# Replacements in a minibinder against a GH32 C-terminal domain-containing protein from Gemmiger

Target sequence: MRAAPAWWRASAACWTNRATNAATVAYGWQHCMTIPRVLTRGNAGHILQNPVSELAARRGAAVTATDGAEQAVDACFDLVAAPGGDFSLGFDGGLTLAYSDADRTCCLTFTDAAMSGGRTSRCVVLDAPCRRLRVVGDASSLEIFLNDGAAVLSTRYYPAGGQVTLRPANFTAAVYPLNL

Starting binder: FDLDLDKYKIILMIMEVIDDKGDIYLDLIFVFIDKDGNIVAIKKLRVKYNEKKDNRVYLKDNGEELELRVN

Modelled complex:
């Protein structure tokens, strides 16, 4: 699958398409695809999902999103980190990814309805402590890969200015701009 | 269908489909690629998505059932 057009389009995952007439369905759902993911066999009966390697080939020079600080990045980014315990990652002021190591629970919580476009908050419980984090942003979508793809959260979101301000807590990350 | 991850590279793409009632479905699109890089099959599964649950899909790999988490 070299250069397949569908996975190189800036296809936002269209989780919030509320319009249901035939024309809107044709535009909305046909363009609401995740980034292509390679499937591999994981431990203990799991399938791992990770972005195709071609995504990493599109990385620009990394910037650092430092623990406790704000870092504005272009909305097309590839963030990687190896947190060691509890952590959170804020996206502007309206969306937070938060992980509780005691519960092995990772939650994605919207606090700004305009940013969510109608999406609700959700949580997943991991089978092991979360020690690897990758977040891929694509203008109006996020794909969050936990523990090298053992669990993945996907959502649409609507940052206000075409950039997003990242606020990590309890970890520092490398953030690569993506040349899509 | 059986994934056979030893034989194929498999690319998953997920598309959200919202019906007239507002129910959310995920179309899981599996592209099977052989060792030569050729696409040899494309398979699709539609599953109902529940925002309040951990959504898991069970797929066979060489006859063994494996869990795919799609949240």
């Amino acid at each position: 699958m070299r250069a397949a057009p569908a996975w190189w389009r800036a296809s936002a995952a269209c989780w919030t398409n509320r319009a249901t007439n035939a024309a809107t369905v044709a535009y909305g759902w046909q363009h609401c695809m995740t980034i292509p993911r390679v499937l591999t066999r994981g431990n203990a009966g799991h399938i791992l999902q990770n972005p195709v390697s071609e995504l990493a080939a599109r990385r620009g020079a990394a910037v650092t999103a430092t623990d406790g600080a704000e870092q504005a990045v272009d909305a097309c980014f590839d963030l990687v980190a190896a947190p060691g315990g509890d952590f959170s990652l804020g996206f502007d002021g309206g969306l937070t990814l938060a992980y509780s190591d005691a519960d092995r629970t990772c939650c994605l919580t919207f606090t700004d309805a305009a940013m969510s476009g109608g999406r609700t908050s959700r949580c997943v419980v991991l089978d092991a402590p979360c020690r690897r984090l990758r977040v891929v942003g694509d203008a109006s979508s996020l794909e969050i890969f936990l523990n090298d793809g053992a669990a993945v959260l996907s959502t649409r979101y609507y940052p206000a200015g075409g950039q997003v301000t990242l606020r990590p807590a309890n970890f520092t990350a490398a953030v690569y701009p993506l040349n899509l | 269908f059986d994934l056979d991850l030893d034989k194929y590279k498999i690319i998953l793409m997920i598309m959200e489909v919202i019906d007239d009632k507002g129910d959310i479905y995920l179309d899981l699109i599996f592209v099977f690629i052989d060792k030569d890089g050729n696409i040899v099959a494309i398979k699709k599964l539609r599953v109902k998505y529940n925002e309040k649950k951990d959504n898991r899909v069970y797929l066979k790999d060489n006859g063994e059932e494996l869990e795919l988490r799609v949240n």

None of these binders has been made or tested, and every structure and effect on binding is a prediction.

## 1. L59F

Q: How does L59F, in the binder's fourth strand, compare with the starting design?

A: It is predicted to bind worse. Leucine rests against target I47, whereas phenylalanine only grazes it. The larger, rigid ring may fit this spot poorly despite being hydrophobic. The starting design remains the incumbent, the best design so far.

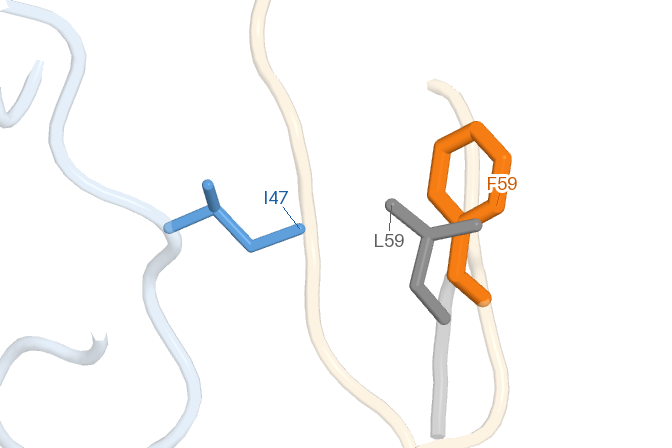
L59F beside target I47, with the old side chain in gray, the new one in orange and target residues in blue. Only one of the repeated predictions is pictured each time, with dashes for its possible hydrogen bonds; the text follows the consensus of the predictions, so the two can differ.

## 2. V17M

Q: What does V17M do in the binder's first strand?

A: The replacement is predicted to be harmless, with no gain. Neither valine nor the longer methionine keeps a steady contact with the target. Nearby, binder M15 loses its packing against target M33 at no evident cost. The incumbent stays.

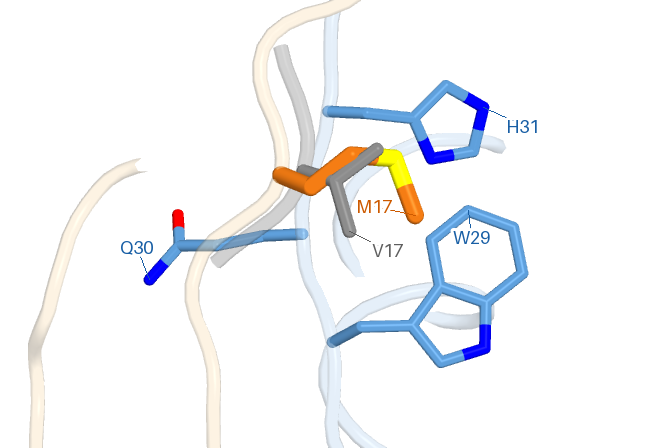
V17M with target W29, Q30 and H31.

## 3. M13V

Q: How does M13V, also in the first strand, fare?

A: It ranks about level with the incumbent, which stays. Methionine lies against target P36, and valine touches both P36 and M33. Binder I11 also gains contact with target R37, and binder I33 with target W7. A short hydrophobic side chain apparently serves here, but the added contacts bring no advantage.

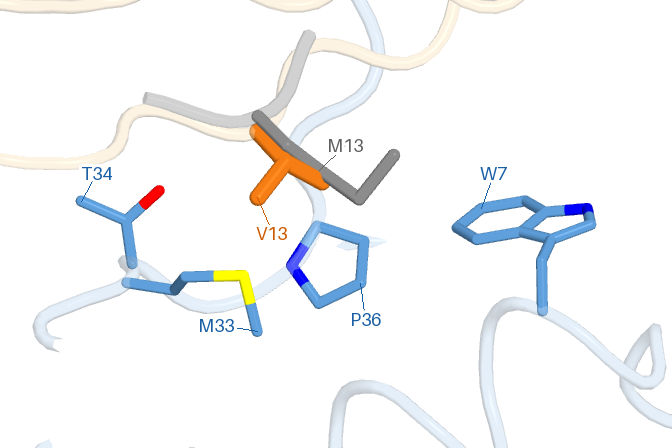
M13V with target W7, M33, T34 and P36.

## 4. L26A

Q: What follows from L26A in the binder's second strand?

A: Predicted binding is essentially unchanged, and the incumbent stays. Neither side chain holds a lasting target contact, which may explain why trimming is tolerated. Elsewhere, binder I11 picks up target R37, while binder N71 loses its backbone hydrogen bond with target V152.

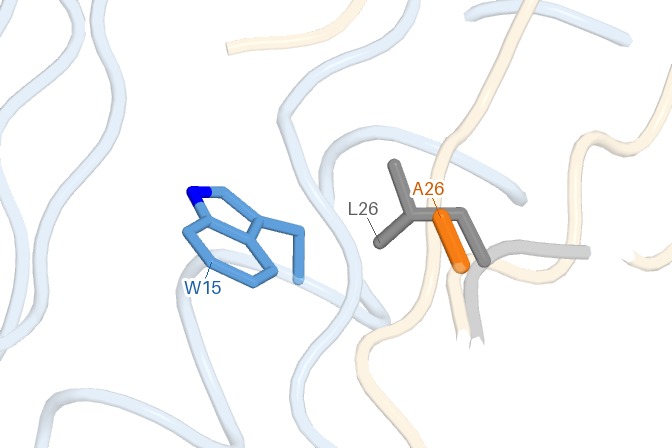
L26A with target W15.

## 5. V31T+L59I

Q: What is the effect of V31T+L59I, in the binder's second and fourth strands?

A: The pair is predicted to be harmless, and the incumbent stays. Position 31 has no steady target contact with either residue. I59 hardly reaches target I47, much like F59 in mutant 1, so weaker contact alone does not explain that earlier result. Bulk may matter more, since isoleucine matches leucine in size, though V31T complicates the comparison.

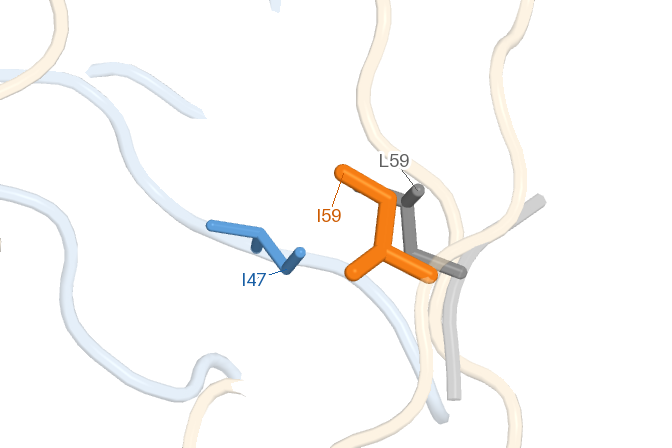
L59I beside target I47.

## 6. N71L

Q: How does N71L, at the binder's C-terminus, turn out?

A: This mutant is less likely to bind, by the model, and is set aside. N71 packs against target V124, and its backbone forms hydrogen bonds with target R122, V152 and S154. Leucine trades all of these for packing against target L153. Because the lost bonds use the binder's backbone, the side chain probably affects how the whole chain end sits.

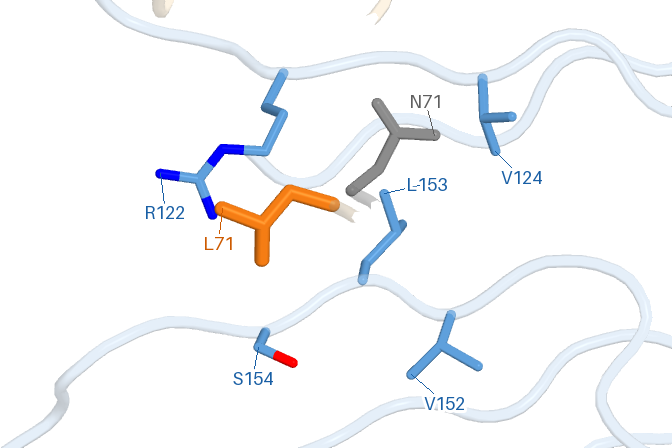
N71L with target R122, V124, V152, L153 and S154.

## 7. E51P

Q: What does E51P do in the binder loop that carries it?

A: It is predicted to be helpful, and this mutant becomes the incumbent. Glutamate forms a hydrogen bond with target T120; proline gives that up and packs against target R119. Arginine's hydrocarbon stem offers a surface for nonpolar contact, which may be worth more than the lost bond. Proline could also stiffen the loop.

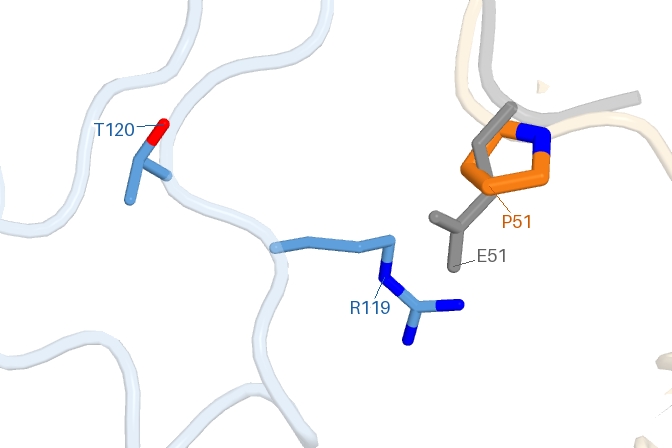
E51P with target R119 and T120.

## 8. I18V

Q: With P51 now in place, how does I18V in the binder's first strand compare?

A: It ranks much the same, so the incumbent stays. Neither residue touches the target consistently, and removing a methyl group here appears to matter little.

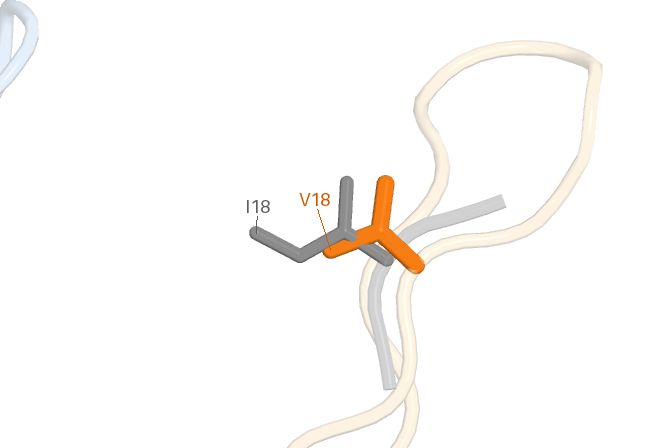
I18V with the old binder laid onto the new pose and no target residue close enough to draw.

## 9. P51W

Q: What happens when the binder's loop takes P51W?

A: The replacement is predicted to be neutral, and proline is kept. Tryptophan preserves the packing against target R119 and extends it to target R122, without further benefit. Since such different rings perform alike, proline's rigidity is unlikely to be the whole reason for the earlier gain. Both touch R119 and both remove the glutamate, and either feature could account for it.

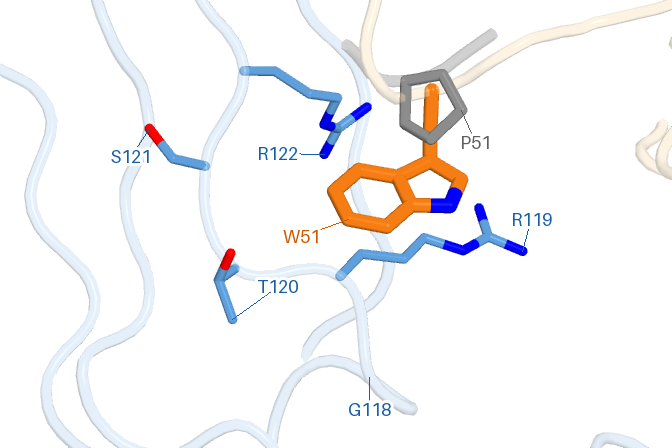
P51W with target G118, R119, T120, S121 and R122.

## 10. L12V+R69Y

Q: How does L12V+R69Y, in the binder's first and fifth strands, fare?

A: The mutant ranks worse and is dropped. V12 keeps the backbone pairing with target R37 and the contact with L39, but packs against R37 instead of Q49. Y69 keeps the backbone bond to target Q49 and the contact with A151, and adds H46 and V124, but loses arginine's hydrogen bond to the V125 backbone.

Among other shifts, binder N71 lets go of target V124 and V152, and binder K9 of target V38. This mutant alone cannot show which replacement is responsible.

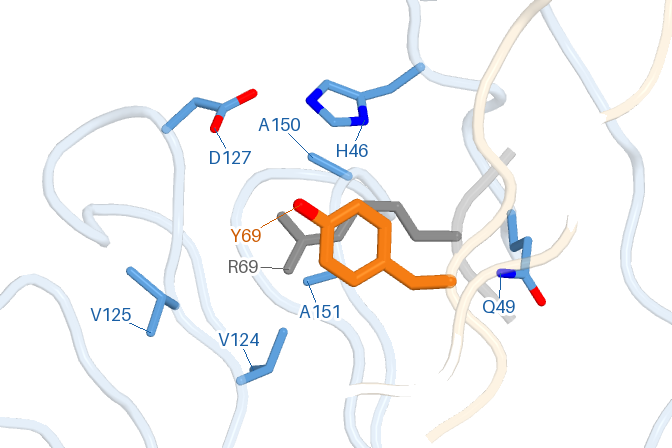
R69Y with target H46, Q49, V124, V125, D127, A150 and A151.

## 11. L5I+D6L

Q: What comes of L5I+D6L in the binder's N-terminal loop?

A: Together they are predicted to be harmless, and the incumbent stays. L5 packs against target L39 and R41, while I5 touches T40 instead. D6 forms a salt bridge with target R41, and L6 has no steady partner. That bridge seems dispensable, perhaps because an exposed charge pair competes with water.

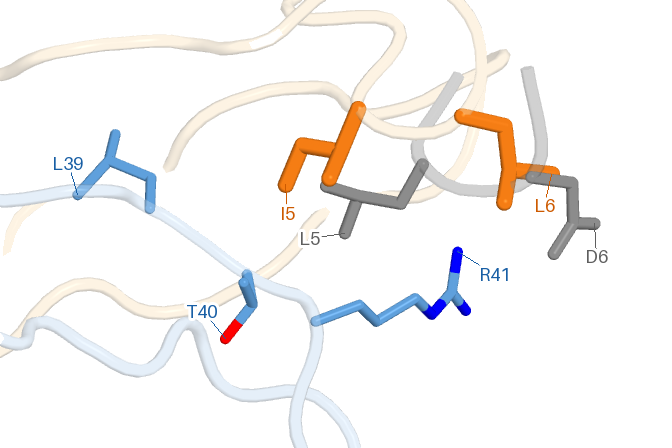
L5I+D6L with target L39, T40 and R41.

## 12. G37E+D61Y

Q: How does G37E+D61Y, in a binder loop and the fourth strand, compare?

A: It is about as likely to bind as the incumbent, by the model, and is not adopted. G37 has no steady contact, whereas E37 touches target P5 and forms a hydrogen bond with W7, but sits near the like charge of target E54. Y61 replaces a salt bridge to target R41 with packing against it.

Binder K9 and I11 also reach target W7, while binder I10 loses its packing on target L39 and binder N71 its bond with target V152. Gains and losses may cancel, or each may be minor.

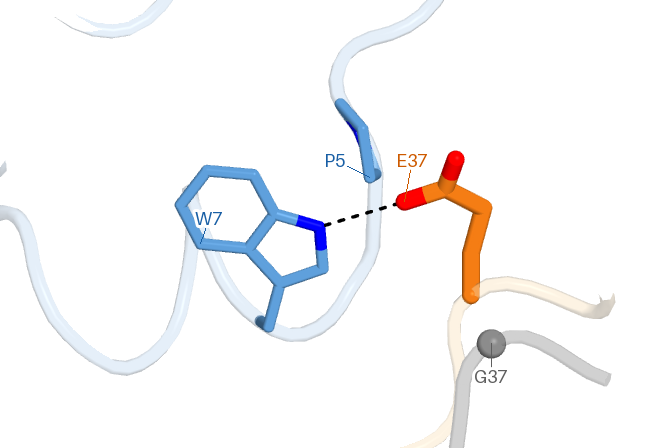
G37E with target P5 and W7.

## 13. R69Y

Q: What does R69Y do on its own in the binder's fifth strand?

A: It is predicted to be harmful, so arginine stays. Tyrosine again adds packing against target H46 and V124 and loses the hydrogen bond to the V125 backbone. Binder N71 also loses its contacts with target R122, V124 and V152.

R69Y is therefore enough to explain the direction of mutant 10, leaving the effect of L12V unresolved. Arginine's long, flexible side chain plausibly reaches a backbone partner that the ring cannot, while leaving room for the binder's C-terminus.

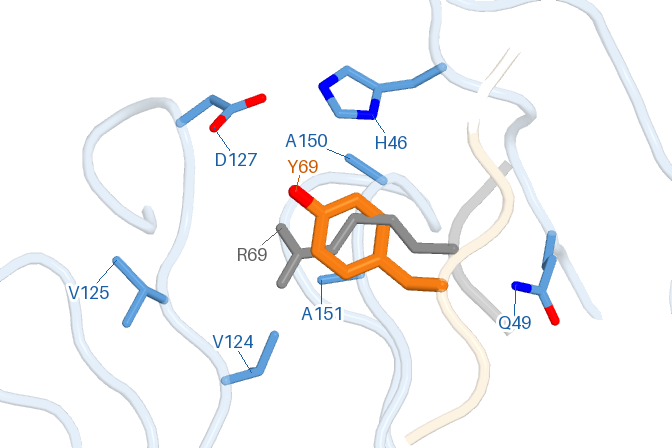
R69Y with target H46, Q49, V124, V125, D127, A150 and A151.

## 14. E16Q+I18V

Q: What is the result of E16Q+I18V in the binder's first strand?

A: The ranking hardly moves, and the incumbent stays. E16 forms a salt bridge with target R119, which the uncharged glutamine only brushes. Position 18 again makes no steady contact. Since I18V is neutral alone, this salt bridge probably contributes little.

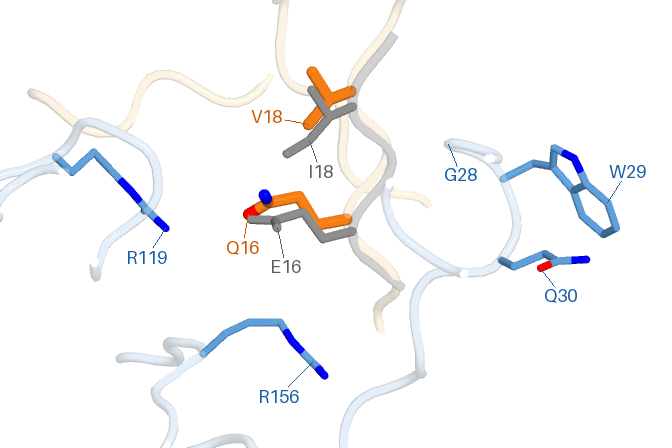
E16Q+I18V with target G28, W29, Q30, R119 and R156.

## 15. E67A

Q: How does E67A fare in the binder's fifth strand?

A: It is predicted to bind about equally well and is not carried forward. Alanine removes a negative charge near target D127 and retains the backbone hydrogen bonds with target G45 and I47. The repulsion is presumably mild, and this position seems to contribute mainly through its backbone.

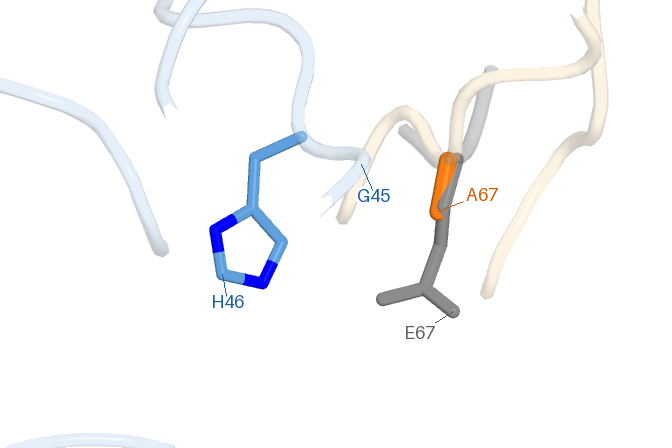
E67A with target G45 and H46.

## 16. F1S+M15Q

Q: What does F1S+M15Q do, at the binder's N-terminus and in its first strand?

A: This mutant is predicted to bind far better and becomes the incumbent. Neither F1 nor S1 has a steady target contact. M15 packs against target M33, whereas Q15 lies against target W29 and C32.

Glutamine's flat, polar amide may suit this loop, and serine removes a hydrophobic ring from the chain end. The contacts change at position 15, but neither replacement is tried alone, so the credit belongs to the pair.

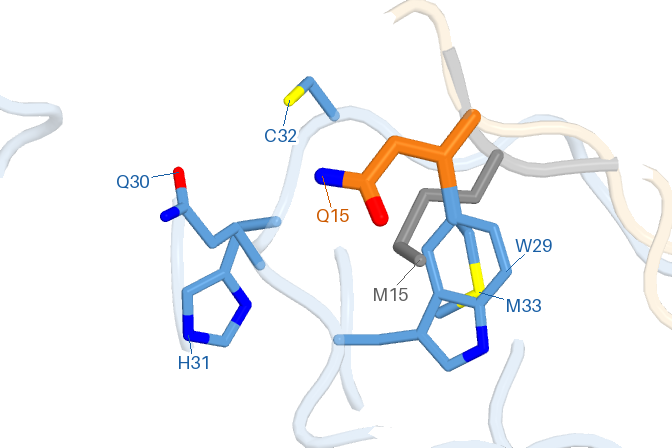
M15Q with target W29, Q30, H31, C32 and M33.

## 17. R56M

Q: How does R56M, in the binder's fourth strand, compare with the incumbent?

A: It ranks far worse and is discarded. R56 only grazes target V125, while M56 packs against target W8, with the binder in a different pose. Losing so slight a contact does not explain the drop. The arginine may support the binder's fold, or methionine may encourage the other placement.

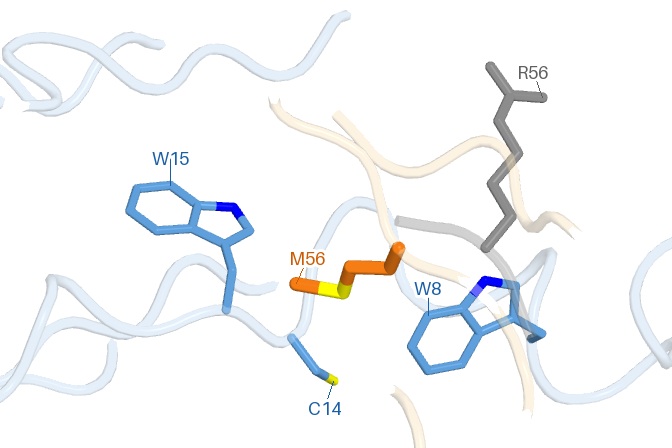
R56M with target W8, C14 and W15, with the old binder laid onto the new pose.

## What this target wants from a binder

The best design overall is mutant 16, which carries F1S+M15Q+E51P. It ranks far better than the start, and its interface is predicted with confidence.

Final binder: SDLDLDKYKIILMIQEVIDDKGDIYLDLIFVFIDKDGNIVAIKKLRVKYNPKKDNRVYLKDNGEELELRVN

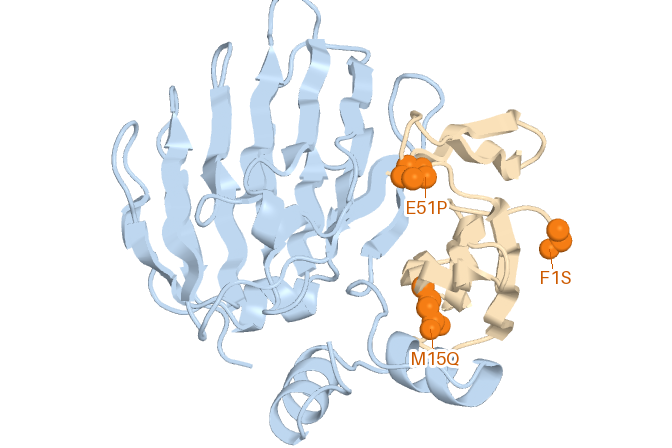
The final complex, with the target in pale blue, the binder in pale orange and the side chains that differ from the start as orange spheres.

The predictions favor a binder anchored by backbone hydrogen bonds along two strands. Binder I10, L12 and I14 pair with target L39, R37 and T34, while binder E67 pairs with target G45 and I47. Hydrophobic side chains accompany these bonds: binder L5, I10, L12 and F30 surround target L39, binder I11 and M13 cover target P36, and binder L59, L66 and L68 meet target I47. Several of these are never varied, so their importance is inferred from the structure.

At the binder's C-terminal end, the predictions favor R69, which bonds to the target V125 backbone, and N71, whose backbone bonds to target R122 and V152. They also favor proline or tryptophan at binder position 51, against target R119, and the combination of S1 with Q15, the latter beside target W29 and C32.

The binder's salt bridges from D6, E16 and D61 each appear replaceable, and extra packing is no guarantee of a gain. The predictions argue against phenylalanine at 59, tyrosine at 69, leucine at 71 and, most strongly, methionine in place of R56.